# Refining a nanobody against Group-specific protein

The starting design is a 125-residue nanobody that sits against its target, Group-specific protein, mainly through CDR3, with support from CDR2. All structures and binding effects described here are computed from modelled interfaces, not measured.

Target sequence: MKKICFVLIVDAGINYGSIFSLPFLRNQDDLKEYFSKHYDVSINYIRDKSSVDYLVVPKPCPPFDNENNLPIIEVPAILFMEKDFEKIKTYIDNYFSNNS

Starting nanobody: DVQLVESGGGLVQPGGSLRLSCAASGFTFKYYIMGWFRQAPGKEREFIGAITGFEGETYYADSEQGRFTISRDNSKNTLYLQMNSLRPEDTAVYYCAKNKYLLWVSSKEEHYDYWGQGTLVTVSS

This is the structural model for those sequences.
């Protein structure tokens, strides 16, 4: 079964006085609840990077270390801001239809 | 063309108040996180705070002591910095900046892709 990870938490917990947050998806449970009906889902890349098969990355996204060289499905960041989960799902479904 | 133009700087006495404005054009202002920075003479530019476009949430540097308030008016494409209880140490050039990422607030300069020219605030007796 395909495991997908939404790359929303890219900070390894290092506190430099920088602020890295996801202001438009502060309650990420809604995203996980929606997508878990369709996929095996992670929303915590730092925790789950060794156990997932695909990354879903909002574009533009700050740099992060894709250390396991997982395939990346790019989705416009605006869709996350608008919480347009149906359009986000369309990007993901189209990726798998075109690449499987 | 993205443009940011600060205004409202000037000379103010200690304990006084000043409101800075940043007029934005060339992008959909209401979607983007905006930040305020300042640079005192001989020092590195420092983060003051940022405000989200969608819900208008504000985030301030840990060094901020509650004297500054960031706000925005998306209908006027304008970002504001209200500065109260001003001190001589607040003397600096103040810059507004546009974050290049929609979903992540940052205090790091490299995460801001467009900057205004700056407006000088001088706090002196």
């Amino acid at each position: 079964m395909k495991k997908i990870c939404f790359v929303l938490i890219v900070d390894a917990g290092i506190n430099y006085g920088s602020i890295f947050s996801l202001p438009f998806l502060r309650n990420q449970d809604d995203l996980k609840e929606y997508f878990s009906k369709h996929y095996d889902v992670s929303i915590n890349y730092i925790r789950d990077k060794s156990s997932v098969d695909y990354l879903v990355v909002p574009k533009p996204c700050p740099p992060f270390d894709n250390e396991n060289n997982l395939p990346i499905i790019e989705v416009p960041a605006i869709l996350f801001m608008e919480k347009d989960f149906e359009k986000i799902k369309t990007y993901i479904d189209n990726y798998f239809s075109n690449n499987s | 063309d993205v443009q940011l133009v600060e205004s409202g700087g000037g000379l103010v006495q200690p304990g006084g108040s000043l409101r800075l404005s940043c007029a934005a054009s060339g992008f959909t202002f209401k979607y983007y996180i905006m930040g305020w920075f300042r640079q005192a003479p001989g020092k590195e530019r420092e983060f003051i705070g940022a405000i989200t476009g969608f819900e208008g949430e504000t985030y301030y540097a840990d060094s901020e002591q509650g004297r500054f308030t960031i706000s925005r008016d998306n209908s006027k494409n304008t970002l504001y910095l209200q500065m109260n209880s001003l001190r001589p140490e607040d003397t600096a050039v103040y810059y507004c900046a546009k974050n290049k990422y929609l979903l992540w607030v940052s205090s790091k300069e490299e995460h801001y892709d467009y900057w205004g020219q700056g407006t000088l605030v001088t706090v002196s007796s």

Numbering is sequential along each chain and follows no antibody scheme. In CDR3, binder L103 nestles among target F24, P58, A77, F80 and M81. Binder Y101, L102 and W104 cover the target's proline-rich stretch from P58 to P62, while binder V105, S106 and S107 hydrogen-bond to the target backbone at F20, I19 and G17. In CDR2, binder F54 touches target M81, and binder E55 and E57 form salt bridges with target R26.

Each round makes substitutions in the incumbent, the best binder so far.

## Round 1: Y101F/L103G

With Y101F/L103G on the binder, predicted affinity decreases relative to the incumbent. The variant cannot be placed reliably, so only the old contacts offer clues. Phenylalanine keeps the ring that lies on target P60, C61 and P62, whereas glycine deletes the side chain filling the hydrophobic patch around target M81. That deletion is the likelier cause, though it is not tested alone.

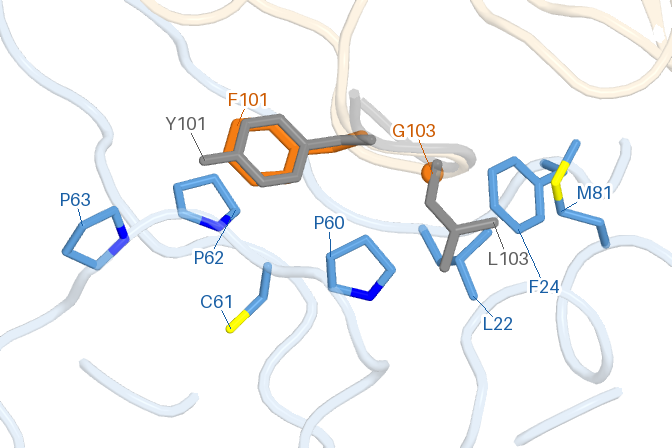
Binder L103G and Y101F near target F24, P60, P62 and M81, with old side chains gray, new ones orange and target residues blue. Throughout, dashed lines are the polar contacts of just the one model drawn; the text counts only contacts that most of the models share.

## Round 2: Y31L/L102W/L103D/S106D

In terms of predicted binding, Y31L/L102W/L103D/S106D is a large step backward. No dependable pose emerges. In the incumbent, binder Y31 and L102 both touch target I78, and binder S106 bonds to target I19 through its backbone. Tryptophan at 102 may crowd this surface, and aspartate at 103 would put a charge among nonpolar side chains, which is usually costly.

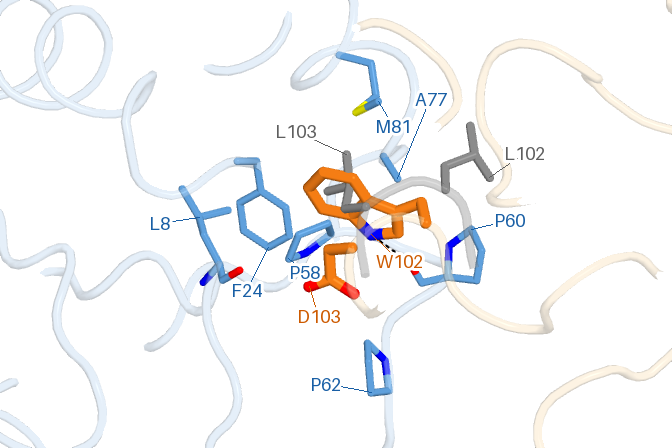
Binder L102W and L103D near target P58, P60, A77 and M81.

## Round 3: Y31F/F54S/E55S/S107G

Consider Y31F/F54S/E55S/S107G. Expected affinity is lowered, and the binding geometry is uncertain. The new serines remove a ring that rests on target M81 and a charge that pairs with target R26, while glycine may loosen the binder beside target G17. Any of these could contribute.

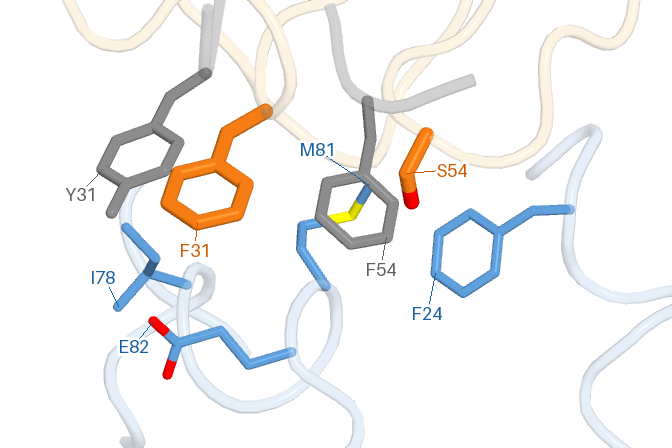
Binder Y31F and F54S near target F24, I78, M81 and E82.

## Round 4: F54I/W104F

Relative to the incumbent, F54I/W104F is predicted to disfavor complex formation. Both positions stay hydrophobic but change shape, binder 54 against target M81 and binder 104 against target P58, C61 and P62. Without a trustworthy pose, the reason for the loss stays open.

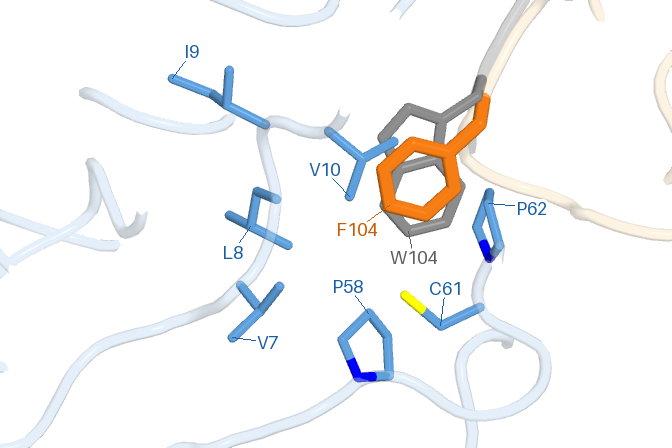
Binder W104F near target L8, P58, C61 and P62.

## Round 5: E57Q/Y101I

For E57Q/Y101I, the computed verdict is a large loss. Glutamine lacks the charge for the salt bridge to target R26, and isoleucine replaces a flat ring on the target's prolines with a side chain branched close to the backbone. Either could matter, but the model settles on no clear arrangement.

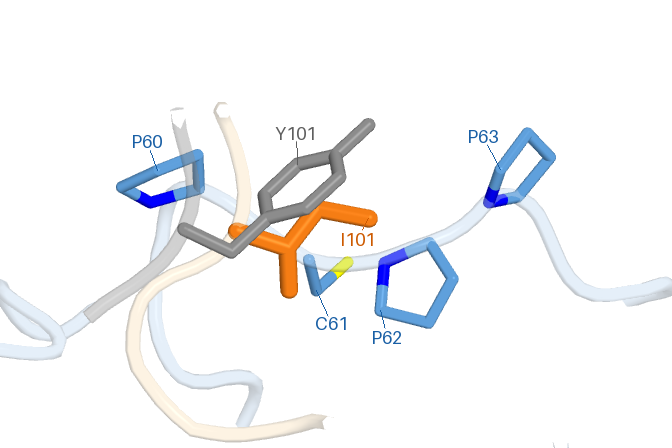
Binder Y101I near target P60, C61, P62 and P63.

## Round 6: T52I/Y101H/L103I/S107D

When T52I/Y101H/L103I/S107D is introduced, the modelled complex is much weaker, with no reliable pose. The substitutions alter residues that meet target P23, the proline-rich loop, the hydrophobic patch and the G17 backbone all at once. Even L103I may matter, since moving a branch changes how a side chain fits.

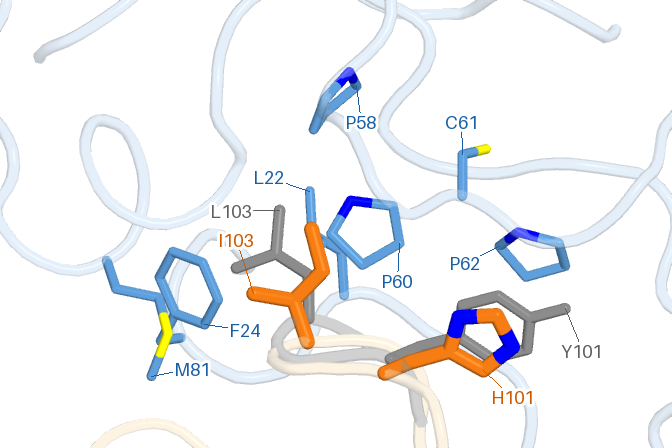
Binder L103I and Y101H near target F24, P58, P60 and M81.

## Round 7: Y59G/L103W

With Y59G/L103W on the binder, predicted affinity falls sharply. Glycine removes the ring that leans on target I19, and tryptophan may be too large for the space leucine occupies. Both are inferences, as the variant's placement is unresolved. The starting design remains the incumbent.

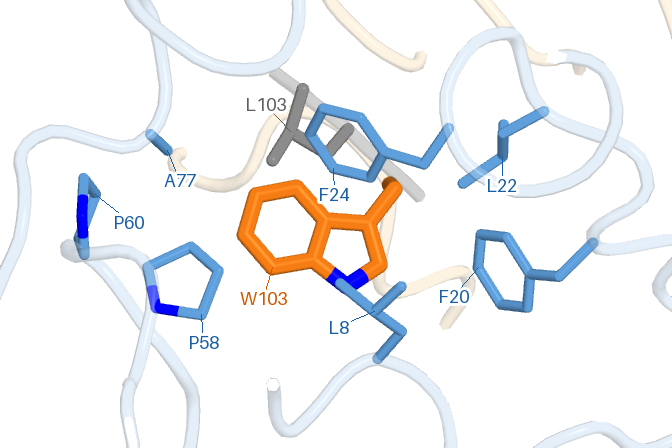
Binder L103W near target F20, F24, P58 and A77.

## Round 8: E57Y/Y101L/K108N/H111D

In terms of predicted binding, E57Y/Y101L/K108N/H111D is an improvement, and all four substitutions are carried forward.

The binder shifts and engages target N15 and Y16. Where binder K108 lay against target S18, N108 hydrogen-bonds to target N15 and Y16. Where binder H111 touched target F20, D111 hydrogen-bonds to target Y16. Binder L101 also reaches that tyrosine while keeping target P60 and C61. In CDR2, Y57 trades the salt bridge for packing against target L22.

Binder L103 moves from target F24 to F20 and gains a backbone hydrogen bond with target I19, while binder T52 leaves target P23. The new polar network plausibly outweighs the lost contacts, but no single substitution can take the credit.

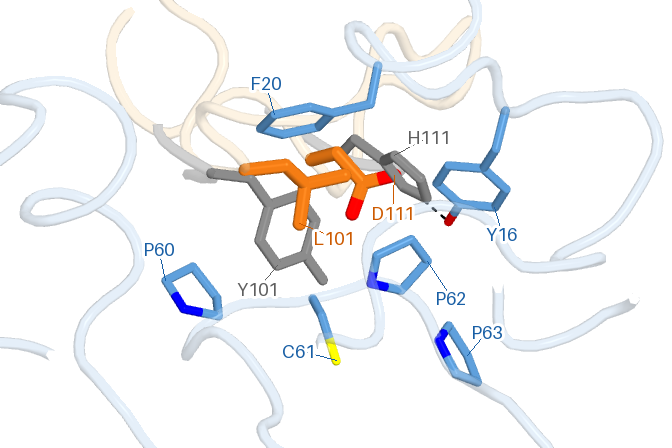
Binder Y101L and H111D near target Y16, F20, P60 and C61.

## Round 9: V105F/N108Y

Consider V105F/N108Y. Relative to the new incumbent, expected affinity is lowered. The pose moves, and binder F105 touches target I19 and S21 but lacks valine's backbone bond to target G17. Binder Y108 bonds to the backbone of target Y16 and G17 and lets go of N15. Binder L103 also loses its bond to target I19, suggesting that the larger rings disturb the backbone pairing.

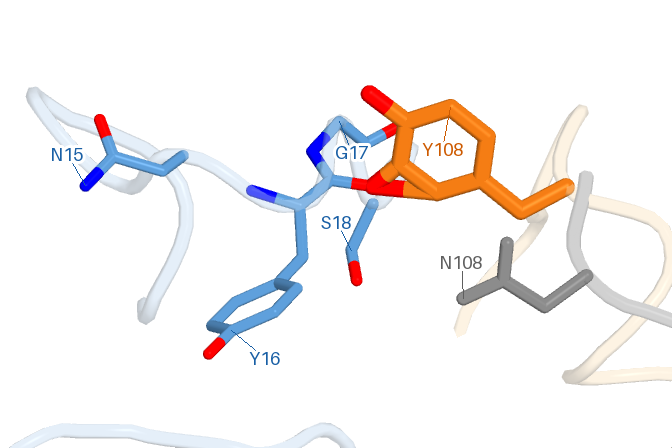
Binder N108Y near target N15, Y16, G17 and S18.

## Round 10: W104Y/S107G

In the model, W104Y/S107G seems to disfavor complex formation. Binder Y104 keeps much of tryptophan's packing and adds a hydrogen bond to the backbone of target V7. However, binder G107 only grazes target N15, which serine held by hydrogen bonds, and binder L101 leaves target Y16. Loosening this region may cost more than the new bond returns.

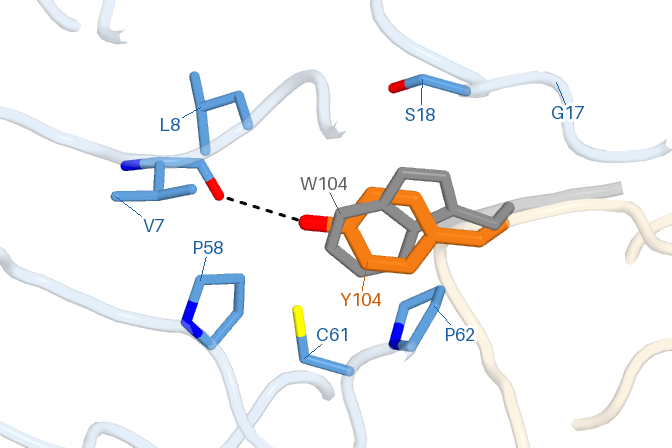
Binder W104Y near target V7, L8, S18, P58 and P62.

## Round 11: N99L/K100E

For N99L/K100E, the computed verdict is a gain, and this variant becomes the incumbent. Binder E100 rests on target P60, which lysine only brushed, and binder W104 gains a hydrogen bond to the backbone of target L8. Binder position 99 has no lasting target contact before or after. These small changes explain the gain only partly; an effect on the shape of CDR3 is possible.

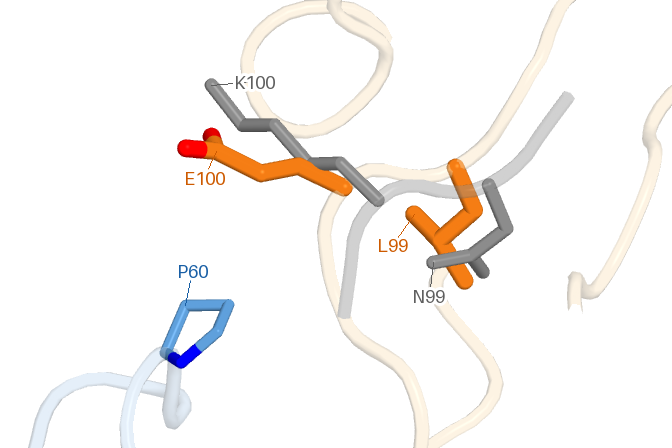
Binder K100E and N99L, shown with target P60.

## Round 12: E55D/Y57E/W104F/S107G

When E55D/Y57E/W104F/S107G is introduced, the predicted complex is weaker. Binder positions 55 and 57 lose their hold on target L25 and L22, respectively. Binder F104 lacks the hydrogen bond to target L8, and binder G107 lacks those to target N15. The nanobody repositions, with its L103 backbone bonding to target L22 instead of I19, and the new contacts apparently fail to compensate.

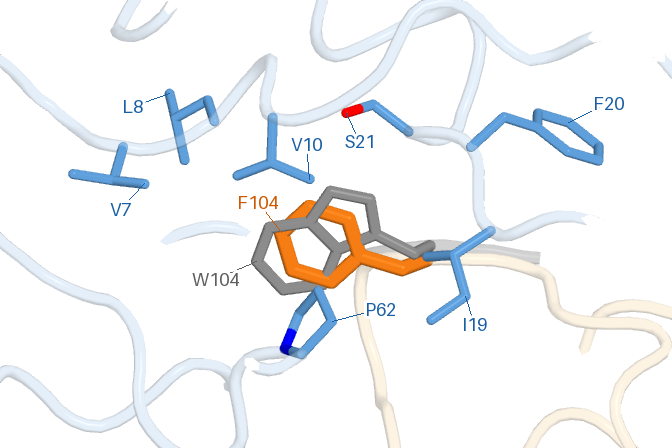
Binder W104F near target L8, V10, F20, S21 and P62.

## Round 13: F54L/W104S

With F54L/W104S on the binder, predicted affinity increases, and both substitutions are kept. Binder L54 preserves the contact with target M81. Binder S104 touches only target P62, giving up tryptophan's broad packing and its bond to target L8.

Meanwhile, binder L102 regains target P60 and binder V105 settles against target G17. A small residue at 104 may let its neighbors sit better, although F54L could also be responsible. A side chain with many contacts is not necessarily indispensable.

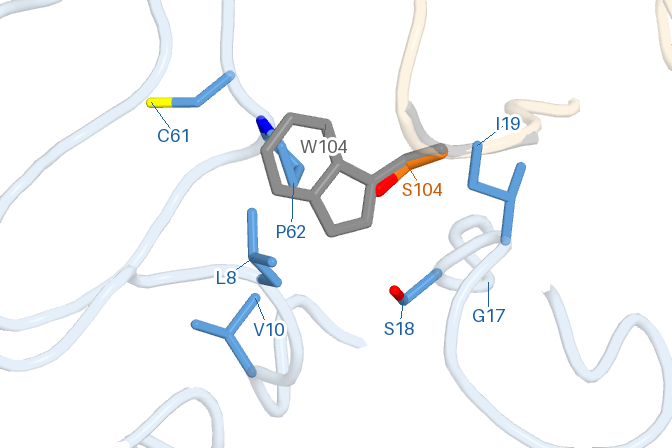
Binder W104S near target L8, G17, S18, C61 and P62.

## Round 14: L103F/S107D

In terms of predicted binding, L103F/S107D is a large step backward. Binder F103 still reaches the hydrophobic patch but loses target F20 and the backbone bond to I19. Binder D107 scarcely meets target N15, and binder L102, S104 and V105 all shed contacts. The loop appears to loosen at both ends of its backbone pairing.

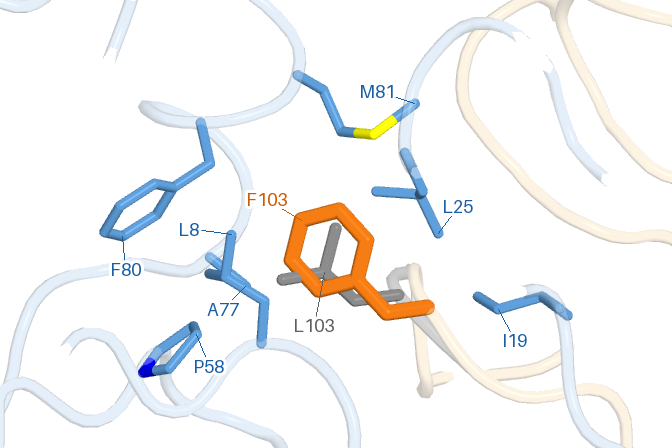
Binder L103F near target I19, L25, P58, F80 and M81.

## Round 15: Y32N/L103S

Consider Y32N/L103S. Expected affinity is greatly lowered, and no convincing pose results. Binder Y32 only skims target I78, so suspicion falls on L103S, as serine is too small and polar to replace leucine's packing. A structural role for binder Y32 cannot be excluded.

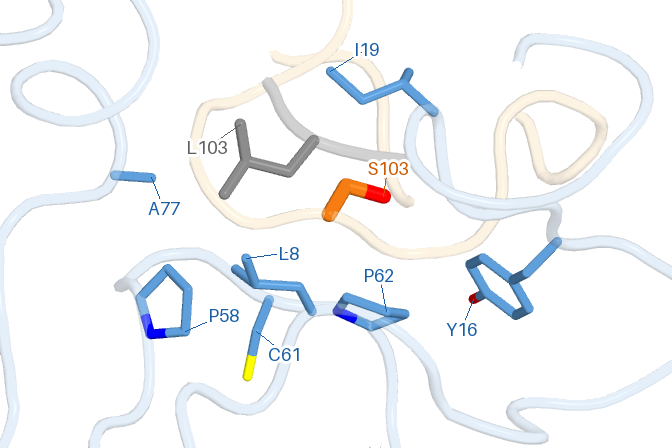
Binder L103S, overlaid on the incumbent's pose, near target L8, I19, P58 and A77.

## Round 16: S107D/D111S

Relative to the incumbent, S107D/D111S is predicted to strongly disfavor complex formation. Binder D107 bonds to target S18 instead of N15, and binder S111 lacks aspartate's hydrogen bond to target Y16. As the pose shifts, the unchanged binder L103 loses target I19 and F20. This suggests that the polar contacts help align the whole loop.

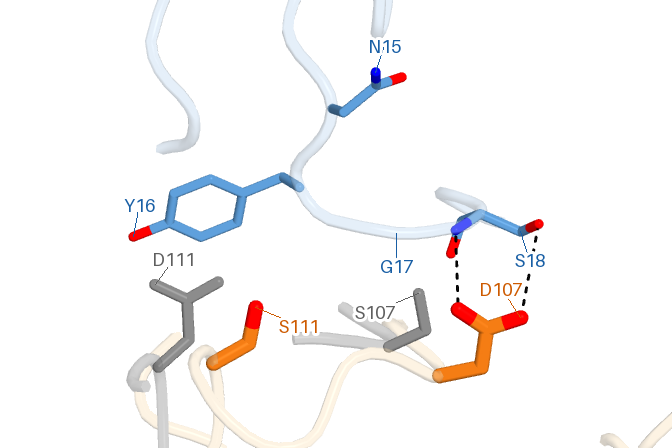
Binder S107D and D111S near target N15, Y16, G17 and S18.

## Round 17: Y32T/V105I

For Y32T/V105I, the computed verdict is a large loss, with no well-defined pose. Binder V105 lies against target G17 and bonds to its backbone, so isoleucine might crowd it. Removing the ring at binder 32 might instead unsettle the loops. The old contacts do not explain so large a drop.

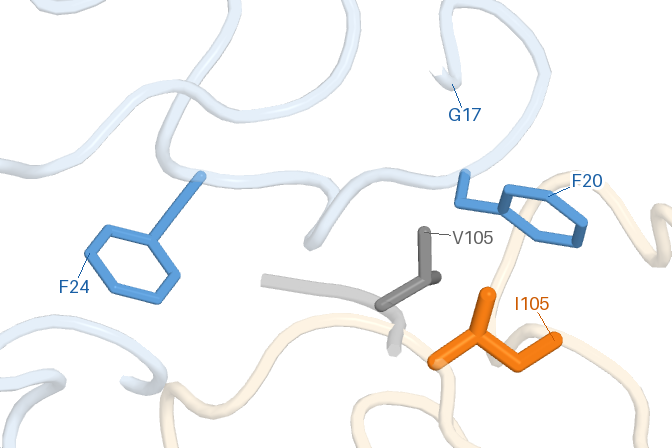
Binder V105I near target G17, F20 and F24.

## Round 18: L103M/S104F

When L103M/S104F is introduced, the modelled complex is weaker. Binder M103 keeps leucine's contacts and adds target L8 and packing on I19, while binder F104 spreads onto target V10, S18 and C61. Yet binder L54 loses target M81, and binder V105 no longer packs against target G17. The added bulk may compromise the fit elsewhere.

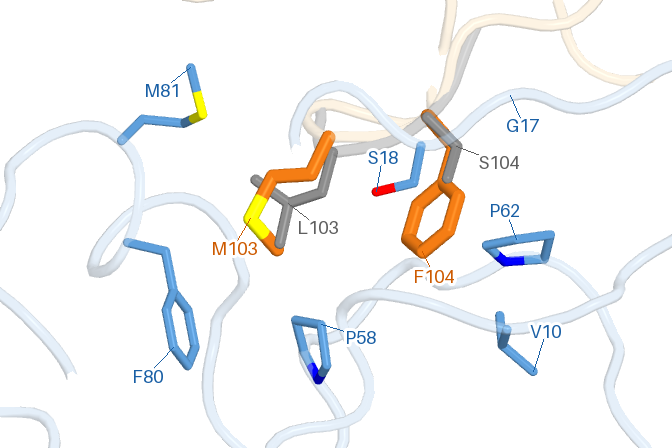
Binder L103M and S104F near target V10, S18, P58, P62 and M81.

## The resulting design

The best design is the incumbent from round 13, carrying F54L/E57Y/N99L/K100E/Y101L/W104S/K108N/H111D. It is predicted to bind far better than the start, with moderate confidence in the modelled interface.

Final nanobody: DVQLVESGGGLVQPGGSLRLSCAASGFTFKYYIMGWFRQAPGKEREFIGAITGLEGYTYYADSEQGRFTISRDNSKNTLYLQMNSLRPEDTAVYYCAKLELLLSVSSNEEDYDYWGQGTLVTVSS

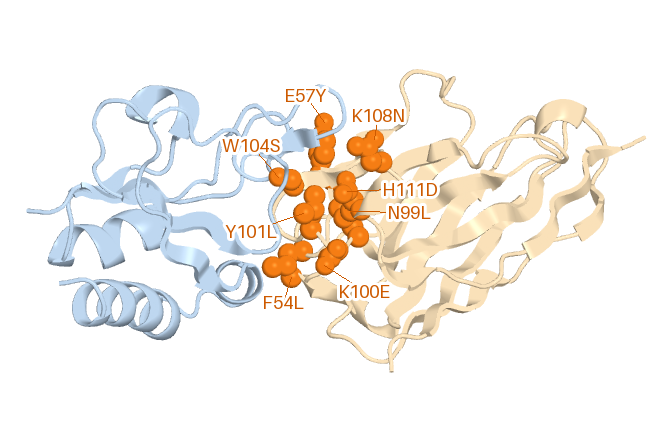
The whole final complex, with the target pale blue, the binder pale orange and side chains that differ from the start as orange spheres.

## What this target wants from a binder

The predictions favor a hydrophobic center of moderately sized side chains. Binder L103 sits among target F20, P58, A77, F80 and M81. Binder L101 and L102 flank it and share target P60 with binder E100. Binder Y31 and L54 cover the helical surface around target M81, and binder Y57 now meets target F24.

They also favor a well-aligned polar edge. The backbones of binder L103, V105 and S107 pair with target I19, G17 and N15, while the short polar residues S107, N108 and D111 on the binder hold target N15 and Y16. Within this stretch, a small serine suffices at binder 104.

The predictions argue against replacing binder L103, placing glycine or aspartate at 107, enlarging 105 or removing the tyrosine at 32. Every variant with such a change fares worse, though each also carries other substitutions. Above all, they discourage adding bulk that wins local contacts at the expense of the loop's fit along target N15 to I19.